# A nanobody against an ECF sigma factor

The target is an RNA polymerase sigma-70 factor of the ECF subfamily from Algoriphagus boseongensis, or possibly one domain of it. Sigma factors direct bacterial RNA polymerase to promoters.

Target sequence: MDSMQQKDDQYYLEQTRKGDLQAFSVLVGKYEKMVFTLCLRMLKIREEAEEAAQDSFIKVYQHLSSFKGDSKFSTWLYKITYHECLGKLRKKKIHFELNEEITPEDENHIHWENGLEILVKEEREKAIRKAIESLSSNEAAVITLFYMDELSIKEISAITSLSESNIKVVLHRGRKNLTKTLLDLSEKKLVDIK

The site is a largely helical surface, where hydrophobic side chains lie among polar and charged ones. The binder is a nanobody of 121 residues with three binding loops, CDR1, CDR2 and CDR3.

Starting design: QVQLQESGGGLVQAGGSLRLSCAASRSISLFFAMNWYRQPPGMQRELVATIFSNGSTDYADSVKGRFTISRDRARNTVYLQMNSLKPEDTGVYYCNALQLFGEDGGTRMYWGQGTQVTVSS

This is the structural model for those sequences.
Amino acid sequence: MDSMQQKDDQYYLEQTRKGDLQAFSVLVGKYEKMVFTLCLRMLKIREEAEEAAQDSFIKVYQHLSSFKGDSKFSTWLYKITYHECLGKLRKKKIHFELNEEITPEDENHIHWENGLEILVKEEREKAIRKAIESLSSNEAAVITLFYMDELSIKEISAITSLSESNIKVVLHRGRKNLTKTLLDLSEKKLVDIK
Amino acid sequence: QVQLQESGGGLVQAGGSLRLSCAASRSISLFFAMNWYRQPPGMQRELVATIFSNGSTDYADSVKGRFTISRDRARNTVYLQMNSLKPEDTGVYYCNALQLFGEDGGTRMYWGQGTQVTVSS
Repeated sequence: MDSMQQKDDQYYLEQTRKGDLQAFSVLVGKYEKMVFTLCLRMLKIREEAEEAAQDSFIKVYQHLSSFKGDSKFSTWLYKITYHECLGKLRKKKIHFELNEEITPEDENHIHWENGLEILVKEEREKAIRKAIESLSSNEAAVITLFYMDELSIKEISAITSLSESNIKVVLHRGRKNLTKTLLDLSEKKLVDIK
Repeated sequence: QVQLQESGGGLVQAGGSLRLSCAASRSISLFFAMNWYRQPPGMQRELVATIFSNGSTDYADSVKGRFTISRDRARNTVYLQMNSLKPEDTGVYYCNALQLFGEDGGTRMYWGQGTQVTVSS
């Protein structure tokens, strides 16, 4: 992360601690898209994702004094968001599946950016949503944090409490699942044209 | 576009009570927070009370125990019950809403036009 972005967060955090809600709205504006996307991919239901995102920012505002700066504000925010989403899943009695053992795969690493570049933007967004729907909430969270915000595996481990080796396997499986979904969608489009 | 309309201000004697209302043109369930601010004569606008989308509330120290923010989601209205009013509470009171996830995907802040509260000694 750019050191200039780190300074911007600290300024608005200081003003927010003094009760400046407008300063807080700047922080919200900076992170709202990523927080909402994480919630949507973990919860899969837009209304629940909106509620979880709002609840996450409320928790951040109300507990800002407990943020000591040991980590980036974004890491702390995403940790709160991840756990807010887990709490909502548990209230719905949806089982959170964690794969304890993951077999390595021999398939080539395919940068999913390349697969997404083949499709038009709208089809690409639909393919991503479909691929995410097939993932567990932990897998969806890991892929979202790594892909969208370029977090390191160590940062993702701090957010999710998953081991770094487990995260690496989740990322590998998630890329394969996304690639398969993109190929299936491309094949359907070719058949429909014919 | 969101419109906020305050009402319920007026002149009241010290120790008295007033209830302010803020009617929103859209469902208040869409807002992250609805706030009351006040601007005392010759001073800057200050945050008085907040109600968040989950129903939790927060208050400025100067009004804790005397003011209560509440909402009626069916009427899309937020209230500020002001008890034990003091001359220092005099000012223009503004309703404010903070929306996350607007149509453009950004945060938006909406303001009412204000209602005058005057507390005489």

Residues are numbered sequentially along each chain, without an antibody numbering scheme. All structures and outcomes here are computed, and none has been checked by experiment. Each mutant is compared with the parent, meaning the best design up to that point, and all swaps are in the binder.

## CDR1 at the middle of the site

What does F to L at position 32 do? In the starting design, this CDR1 ring rests against the target's F24, Q54, F57 and I58.

Predicted affinity rises, and the mutant becomes the parent. Leucine keeps Q54, F57 and I58 and touches the target's V28 in place of F24. In CDR3, L100 and T107 add contacts with the target's E32, and F101 reaches its E50. A smaller side chain that is still hydrophobic may let both loops settle more closely.

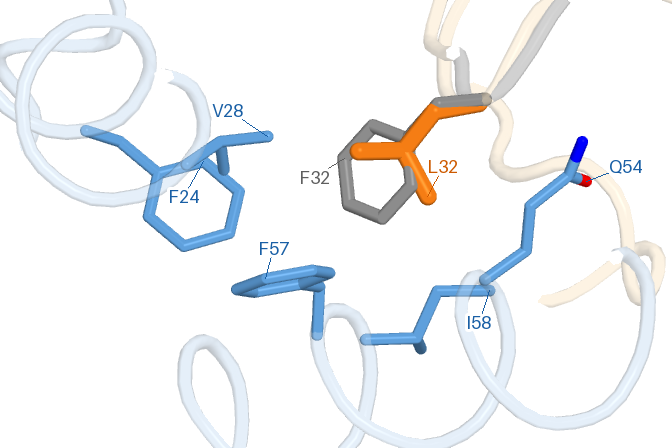
F to L at position 32 beside the target's F24, V28, Q54, F57 and I58, with the old side chain gray, the new one orange and target residues blue. Dashes in these pictures mark polar contacts in a single prediction; only those that persist from model to model count as bonds in the text.

## CDR2 and the far end of CDR3

How does CDR2 respond to N to D at position 54 together with D to N at position 58? The binder's N54 lies against the target's I58, while its D58 only grazes the target's Y61.

Predicted affinity falls sharply, and the mutant cannot be placed reliably on the target. A negative charge beside hydrophobic I58 and near the target's acidic D55 could be costly, but the two swaps are not separated here.

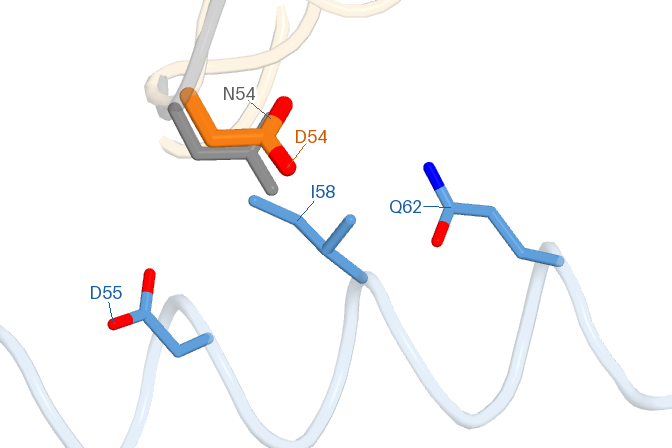
N to D at position 54, with the target's D55, I58 and Q62.

What about M to L at position 109? The parent's methionine, late in CDR3, touches the target's L21 and Q22.

This swap is computed to be unfavorable. Leucine holds on to Q22 but loses L21. The longer, more flexible methionine probably reaches a hydrophobic contact that the branched side chain misses.

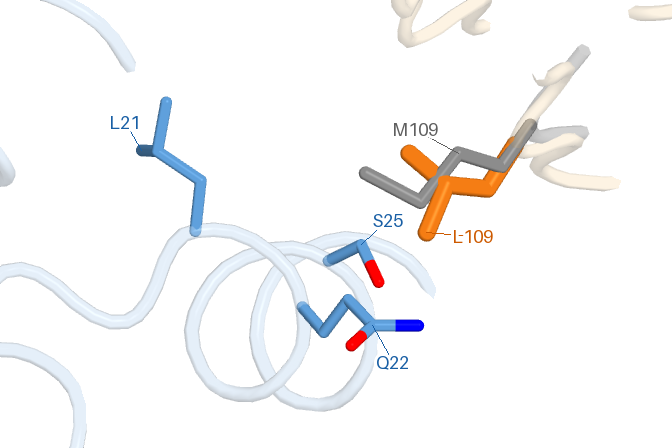
M to L at position 109, with the target's L21, Q22 and S25.

How does F to L at position 52 fare? This CDR2 phenylalanine sits against the target's I58 and Y61.

The swap is predicted to weaken binding greatly, and no dependable binding arrangement emerges. A broad ring can plausibly cover both an aliphatic and an aromatic neighbor, whereas leucine offers less surface and no flat face.

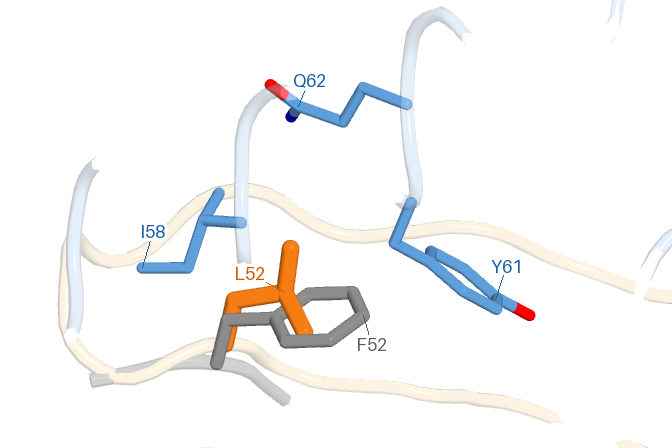
F to L at position 52, with the target's I58, Y61 and Q62.

What happens when A to S at position 33 accompanies N to D at position 54? The binder's A33, in CDR1, has no consistent partner on the target, and its N54 touches the target's I58.

Predicted affinity is far lower, and the mutant's placement is uncertain. Both mutants carrying D54 fare this way, which casts suspicion on the added charge. Still, that swap is never tested alone, and serine could disturb CDR1.

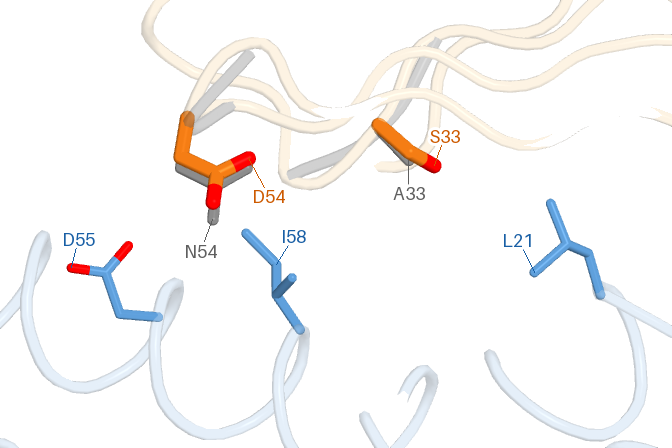
N to D at position 54 and A to S at position 33, with the mutant laid onto the parent's pose and the target's L21, D55 and I58 drawn.

## CDR1 and the loops beside it

What comes of L to D at position 32 combined with T to Y at position 107? The parent's L32 contacts the target's V28, Q54, F57 and I58. Its T107, in CDR3, hydrogen bonds to the target's E32, partly through the backbone.

Predicted affinity is about the same, so the parent stays, but the mutant binds in a different modelled pose. Its D32 forms a hydrogen bond with the target's Y147 and a salt bridge with R175, while its Y107 lies against the target's R124, A127 and L182. Because these partners belong to another surface, the result is no evidence that the original hydrophobic patch accepts a charge.

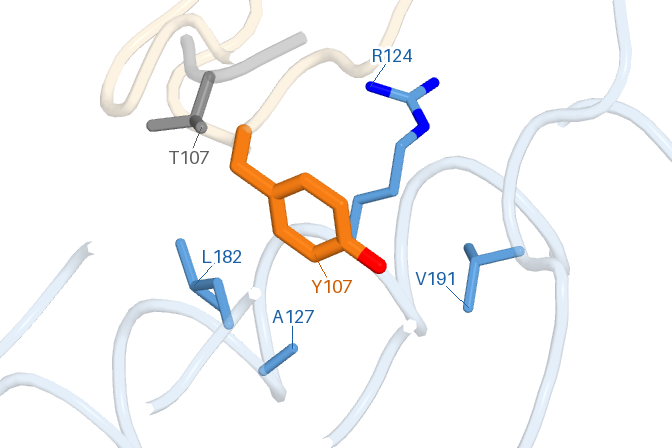
T to Y at position 107, with the parent laid onto the new pose and the target's R124, A127, L182 and V191 drawn.

Does L to I at position 32 make a difference? The leucine being replaced touches the target's V28, Q54, F57 and I58.

Predicted affinity is lower. Isoleucine retains Q54 and I58 but loses V28 and F57. The two side chains are equal in size, so shape is the likely cause: isoleucine branches nearer the backbone and seems to fill this spot less well.

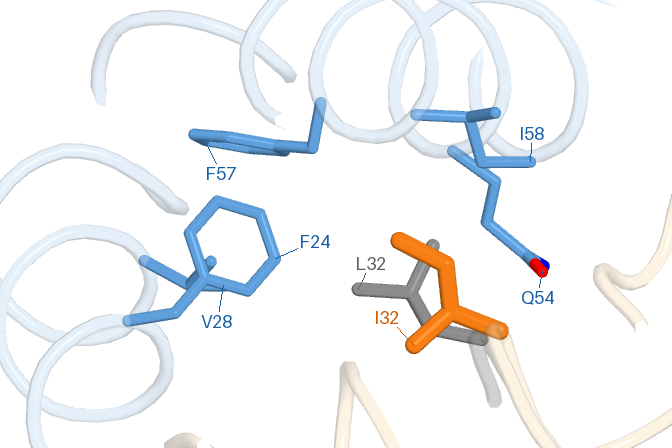
L to I at position 32, with the target's F24, V28, Q54, F57 and I58.

What is the effect of F to Y at position 31 along with F to L at position 52? The binder's F31 just brushes the target's Q54, and its F52 rests on the target's I58 and Y61.

The pair is computed to be strongly unfavorable, with no trustworthy pose. The swap at 52 does as much alone, so it is enough to explain the result. Tyrosine at 31 brings no rescue, and its own effect remains unknown.

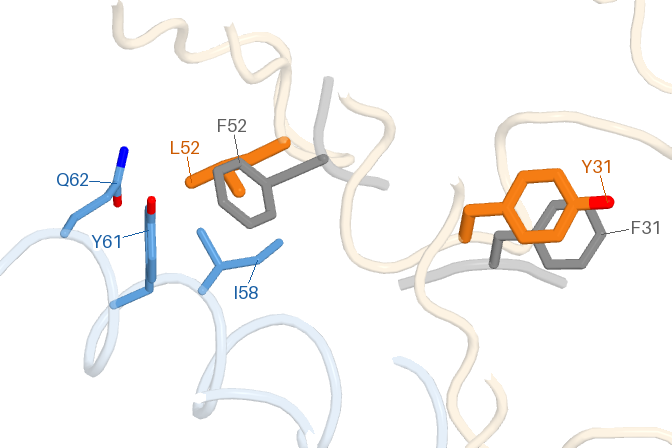
F to L at position 52, from the mutant that also has F to Y at position 31, with the target's I58, Y61 and Q62.

## The middle of CDR3

Where does F to L at position 101 lead? In the parent, this ring lies against the target's F36 and E50.

The swap is predicted to strengthen binding, and this mutant is the new parent. L101 makes a backbone hydrogen bond to the target's E32, and the binder's L30 makes one to the target's Q54, while T107 gives up a hydrogen bond to E32. Since the new bonds involve the backbone, the gain may reflect how the loops sit more than any particular need for leucine.

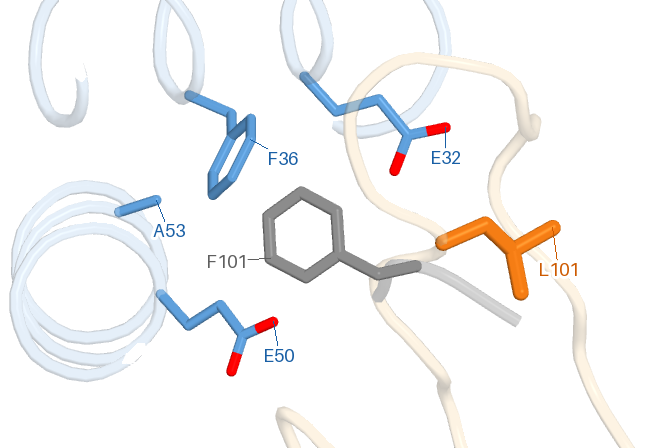
F to L at position 101, with the target's E32, F36, E50 and A53.

And L to F at position 100 with T to S at position 107? The parent's L100 touches the target's A53, Q54 and F57. Its T107 contacts the target's S25 and hydrogen bonds with E32 and the backbone of G29.

Predicted affinity is higher, and both swaps are carried forward. F100 keeps the leucine's partners and adds the target's E32, whereas S107 has no lasting contact. The binder's D104 gains a salt bridge to the target's K33, and the L30 backbone bond disappears. The larger ring may fill the space better, or serine may free the loop to shift, and neither swap can take the credit alone.

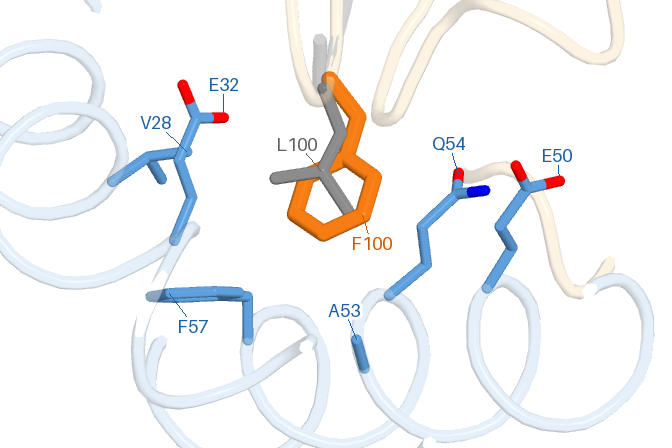
L to F at position 100, with the target's V28, E32, E50, A53, Q54 and F57.

## CDR3 and the rim of the interface

What follows from D to G at position 58? This CDR2 aspartate makes only glancing contact with the target's Y61.

Predicted affinity hardly moves, and the parent is kept. Glycine has no regular partner, suggesting that the aspartate contributes little. The salt bridge from the binder's D104 to the target's K33 also goes, at no evident cost.

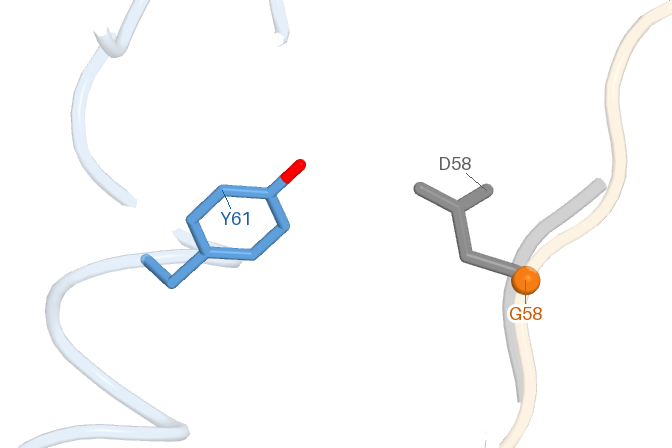
D to G at position 58, with the target's Y61.

How does the site take F to Y at position 100? The parent's ring touches the target's E32, A53, Q54 and F57.

Predicted affinity falls. Tyrosine keeps those partners and adds V28. The binder's F52 reaches the target's Q62, and its E103 reaches F36 and R46. However, the binder's L101 loses its backbone bond to E32 and its contacts with E32 and F36. Making room for the hydroxyl seems to shift the neighboring part of the loop.

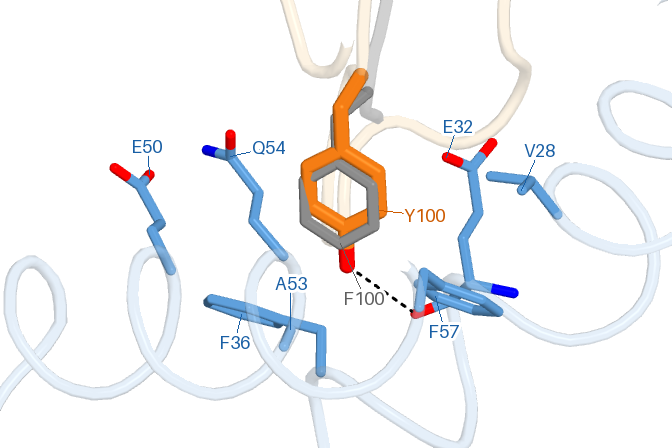
F to Y at position 100, with the target's V28, E32, F36, E50, A53, Q54 and F57.

Does S to N at position 29 change anything? This CDR1 serine is at the very edge of contact with the target's Q54.

Predicted affinity is essentially unchanged. Asparagine is just as marginal, probably because the position lies too far out to engage the target.

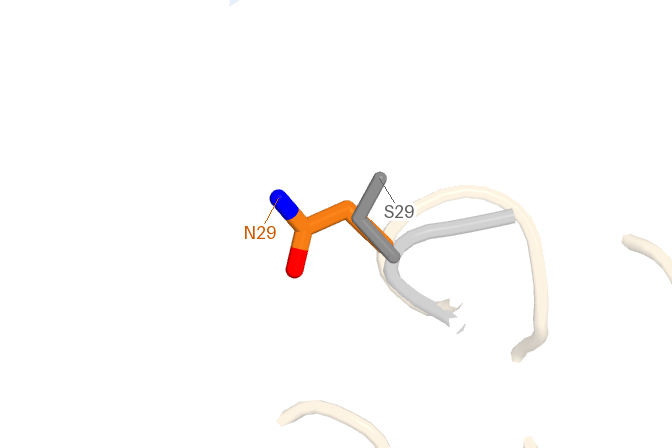
S to N at position 29, with no target residue near enough to be drawn.

What do D to P at position 58 and L to F at position 101 do together? The binder's D58 skims the target's Y61. Its L101 touches the target's E32 and F36 and bonds to E32 through the backbone.

Predicted affinity stays about level. P58 makes no stable contact, and F101 keeps the backbone bond. The binder's G102 adds a backbone bond to E32, while E103 meets the target's F36 and forms a salt bridge with R46. In exchange, the binder's D104 loses K33, and its R108 loses S25 and a salt bridge to E32. The loop appears to trade one set of contacts for a comparable one, so leucine's earlier advantage may depend on the surrounding residues.

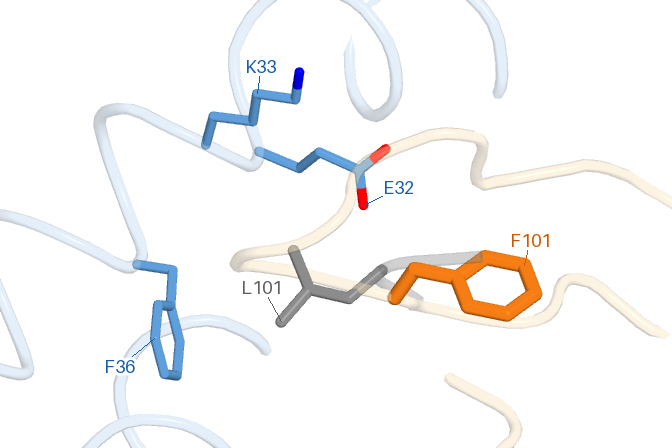
L to F at position 101, with the target's E32, K33 and F36.

How about S to R at position 29 with L to V at position 101? The binder's S29 scarcely reaches the target's Q54, while its L101 has the backbone bond to E32 and contacts with E32 and F36.

The combination is computed to be roughly neutral. R29 remains peripheral, and V101 preserves the backbone bond. Again the binder's G102 bonds to E32 and its E103 touches F36, while D104 and R108 lose their salt bridges. Its F100 also picks up the target's V28. A bond made by the backbone can plausibly survive quite different side chains.

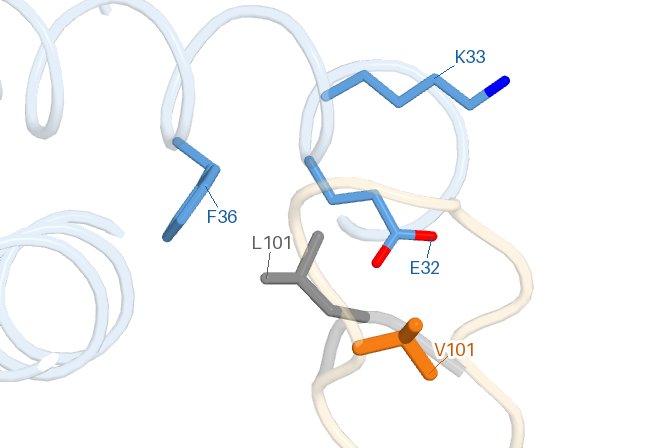
L to V at position 101, with the target's E32, K33 and F36.

What results from G to N at position 102? The parent's glycine has only a faint contact with the target's E32.

There is no clear change in predicted affinity, and asparagine engages E32 no further. The binder's E103 gains a salt bridge to the target's R46 as its D104 loses the one to K33, so the two may offset each other.

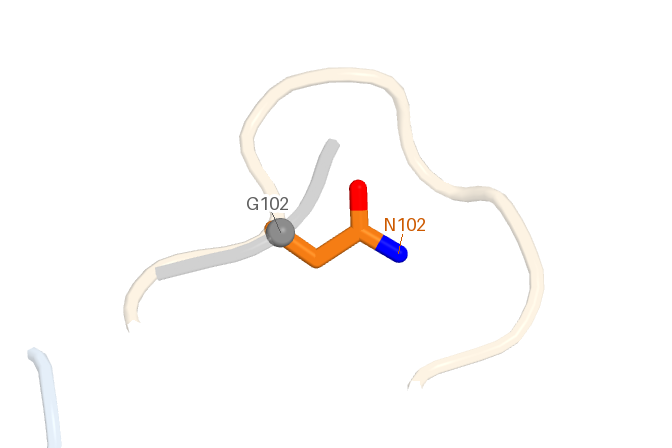
G to N at position 102, with no target residue close enough to show.

How do S to T at position 56 and F to Y at position 100 fare as a pair? The binder's S56, in CDR2, hydrogen bonds to the target's Q62, and its F100 lies against the target's E32, A53, Q54 and F57.

They are predicted to weaken binding. T56 keeps the bond to Q62. Y100 adds V28 and a hydrogen bond to the backbone of E32, and the binder's S107 also bonds to E32. Yet the binder's L101 again loses its backbone bond, D104 loses K33 and R108 loses S25. Tyrosine is the likelier cause, since it is also computed to be unfavorable alone.

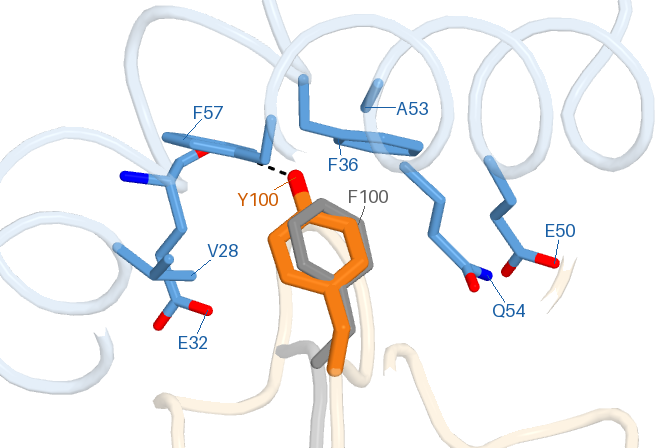
F to Y at position 100, with the target's V28, E32, F36, E50, A53, Q54 and F57.

What does L to Y at position 101 bring? The parent's leucine contacts the target's E32 and F36, with its backbone bonded to E32.

Predicted affinity is much the same, and the parent stays. Tyrosine keeps the backbone bond, and the binder's G102 adds another to E32. Its E103 engages the target's F36 and R46, while its D104 lets go of K33. This again suggests that the side chain at 101 matters little in this parent.

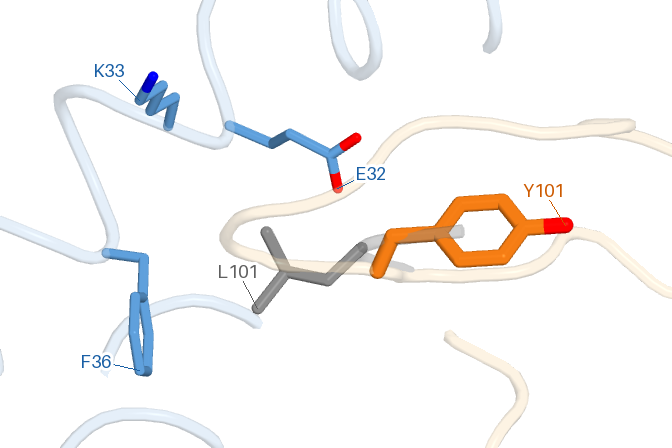
L to Y at position 101, with the target's E32, K33 and F36.

## The whole interface

The best design carries F to L at position 32, L to F at position 100, F to L at position 101 and T to S at position 107. Its predicted affinity is far higher than the starting design's, and its interface is modelled with confidence.

Final design: QVQLQESGGGLVQAGGSLRLSCAASRSISLFLAMNWYRQPPGMQRELVATIFSNGSTDYADSVKGRFTISRDRARNTVYLQMNSLKPEDTGVYYCNALQFLGEDGGSRMYWGQGTQVTVSS

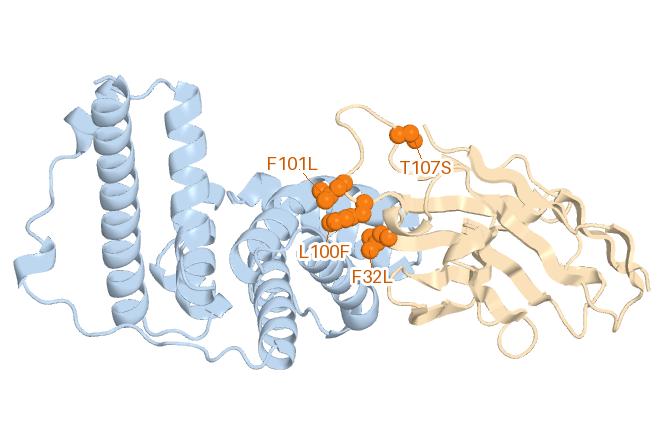
The final complex, with the target pale blue, the binder pale orange and the side chains that differ from the start as orange spheres.

The predictions favor well-fitted hydrophobic side chains over the target's F24, V28, A53, F57 and I58. At binder position 32, leucine is preferred to phenylalanine or isoleucine. Position 52 wants its aromatic ring against the target's I58 and Y61, and position 109 suits methionine, which reaches the target's L21. At position 100, phenylalanine is favored over tyrosine, though its gain over leucine is seen only alongside serine at 107.

Polar contacts surround this core. The binder's S53 and S56 hydrogen bond to the target's Q54 and Q62, and the backbone at position 101 bonds to the target's E32, a bond shared by every mutant that matches the final design. Positions 29, 58, 101 and 102 tolerate the swaps tried in that design, and the CDR3 salt bridges appear exchangeable.

The predictions argue against leucine at 52 or 109, isoleucine at 32, tyrosine at 100 and, less certainly, aspartate at 54. In this pose, they favor a close fit over the hydrophobic patch more than added charge at its rim.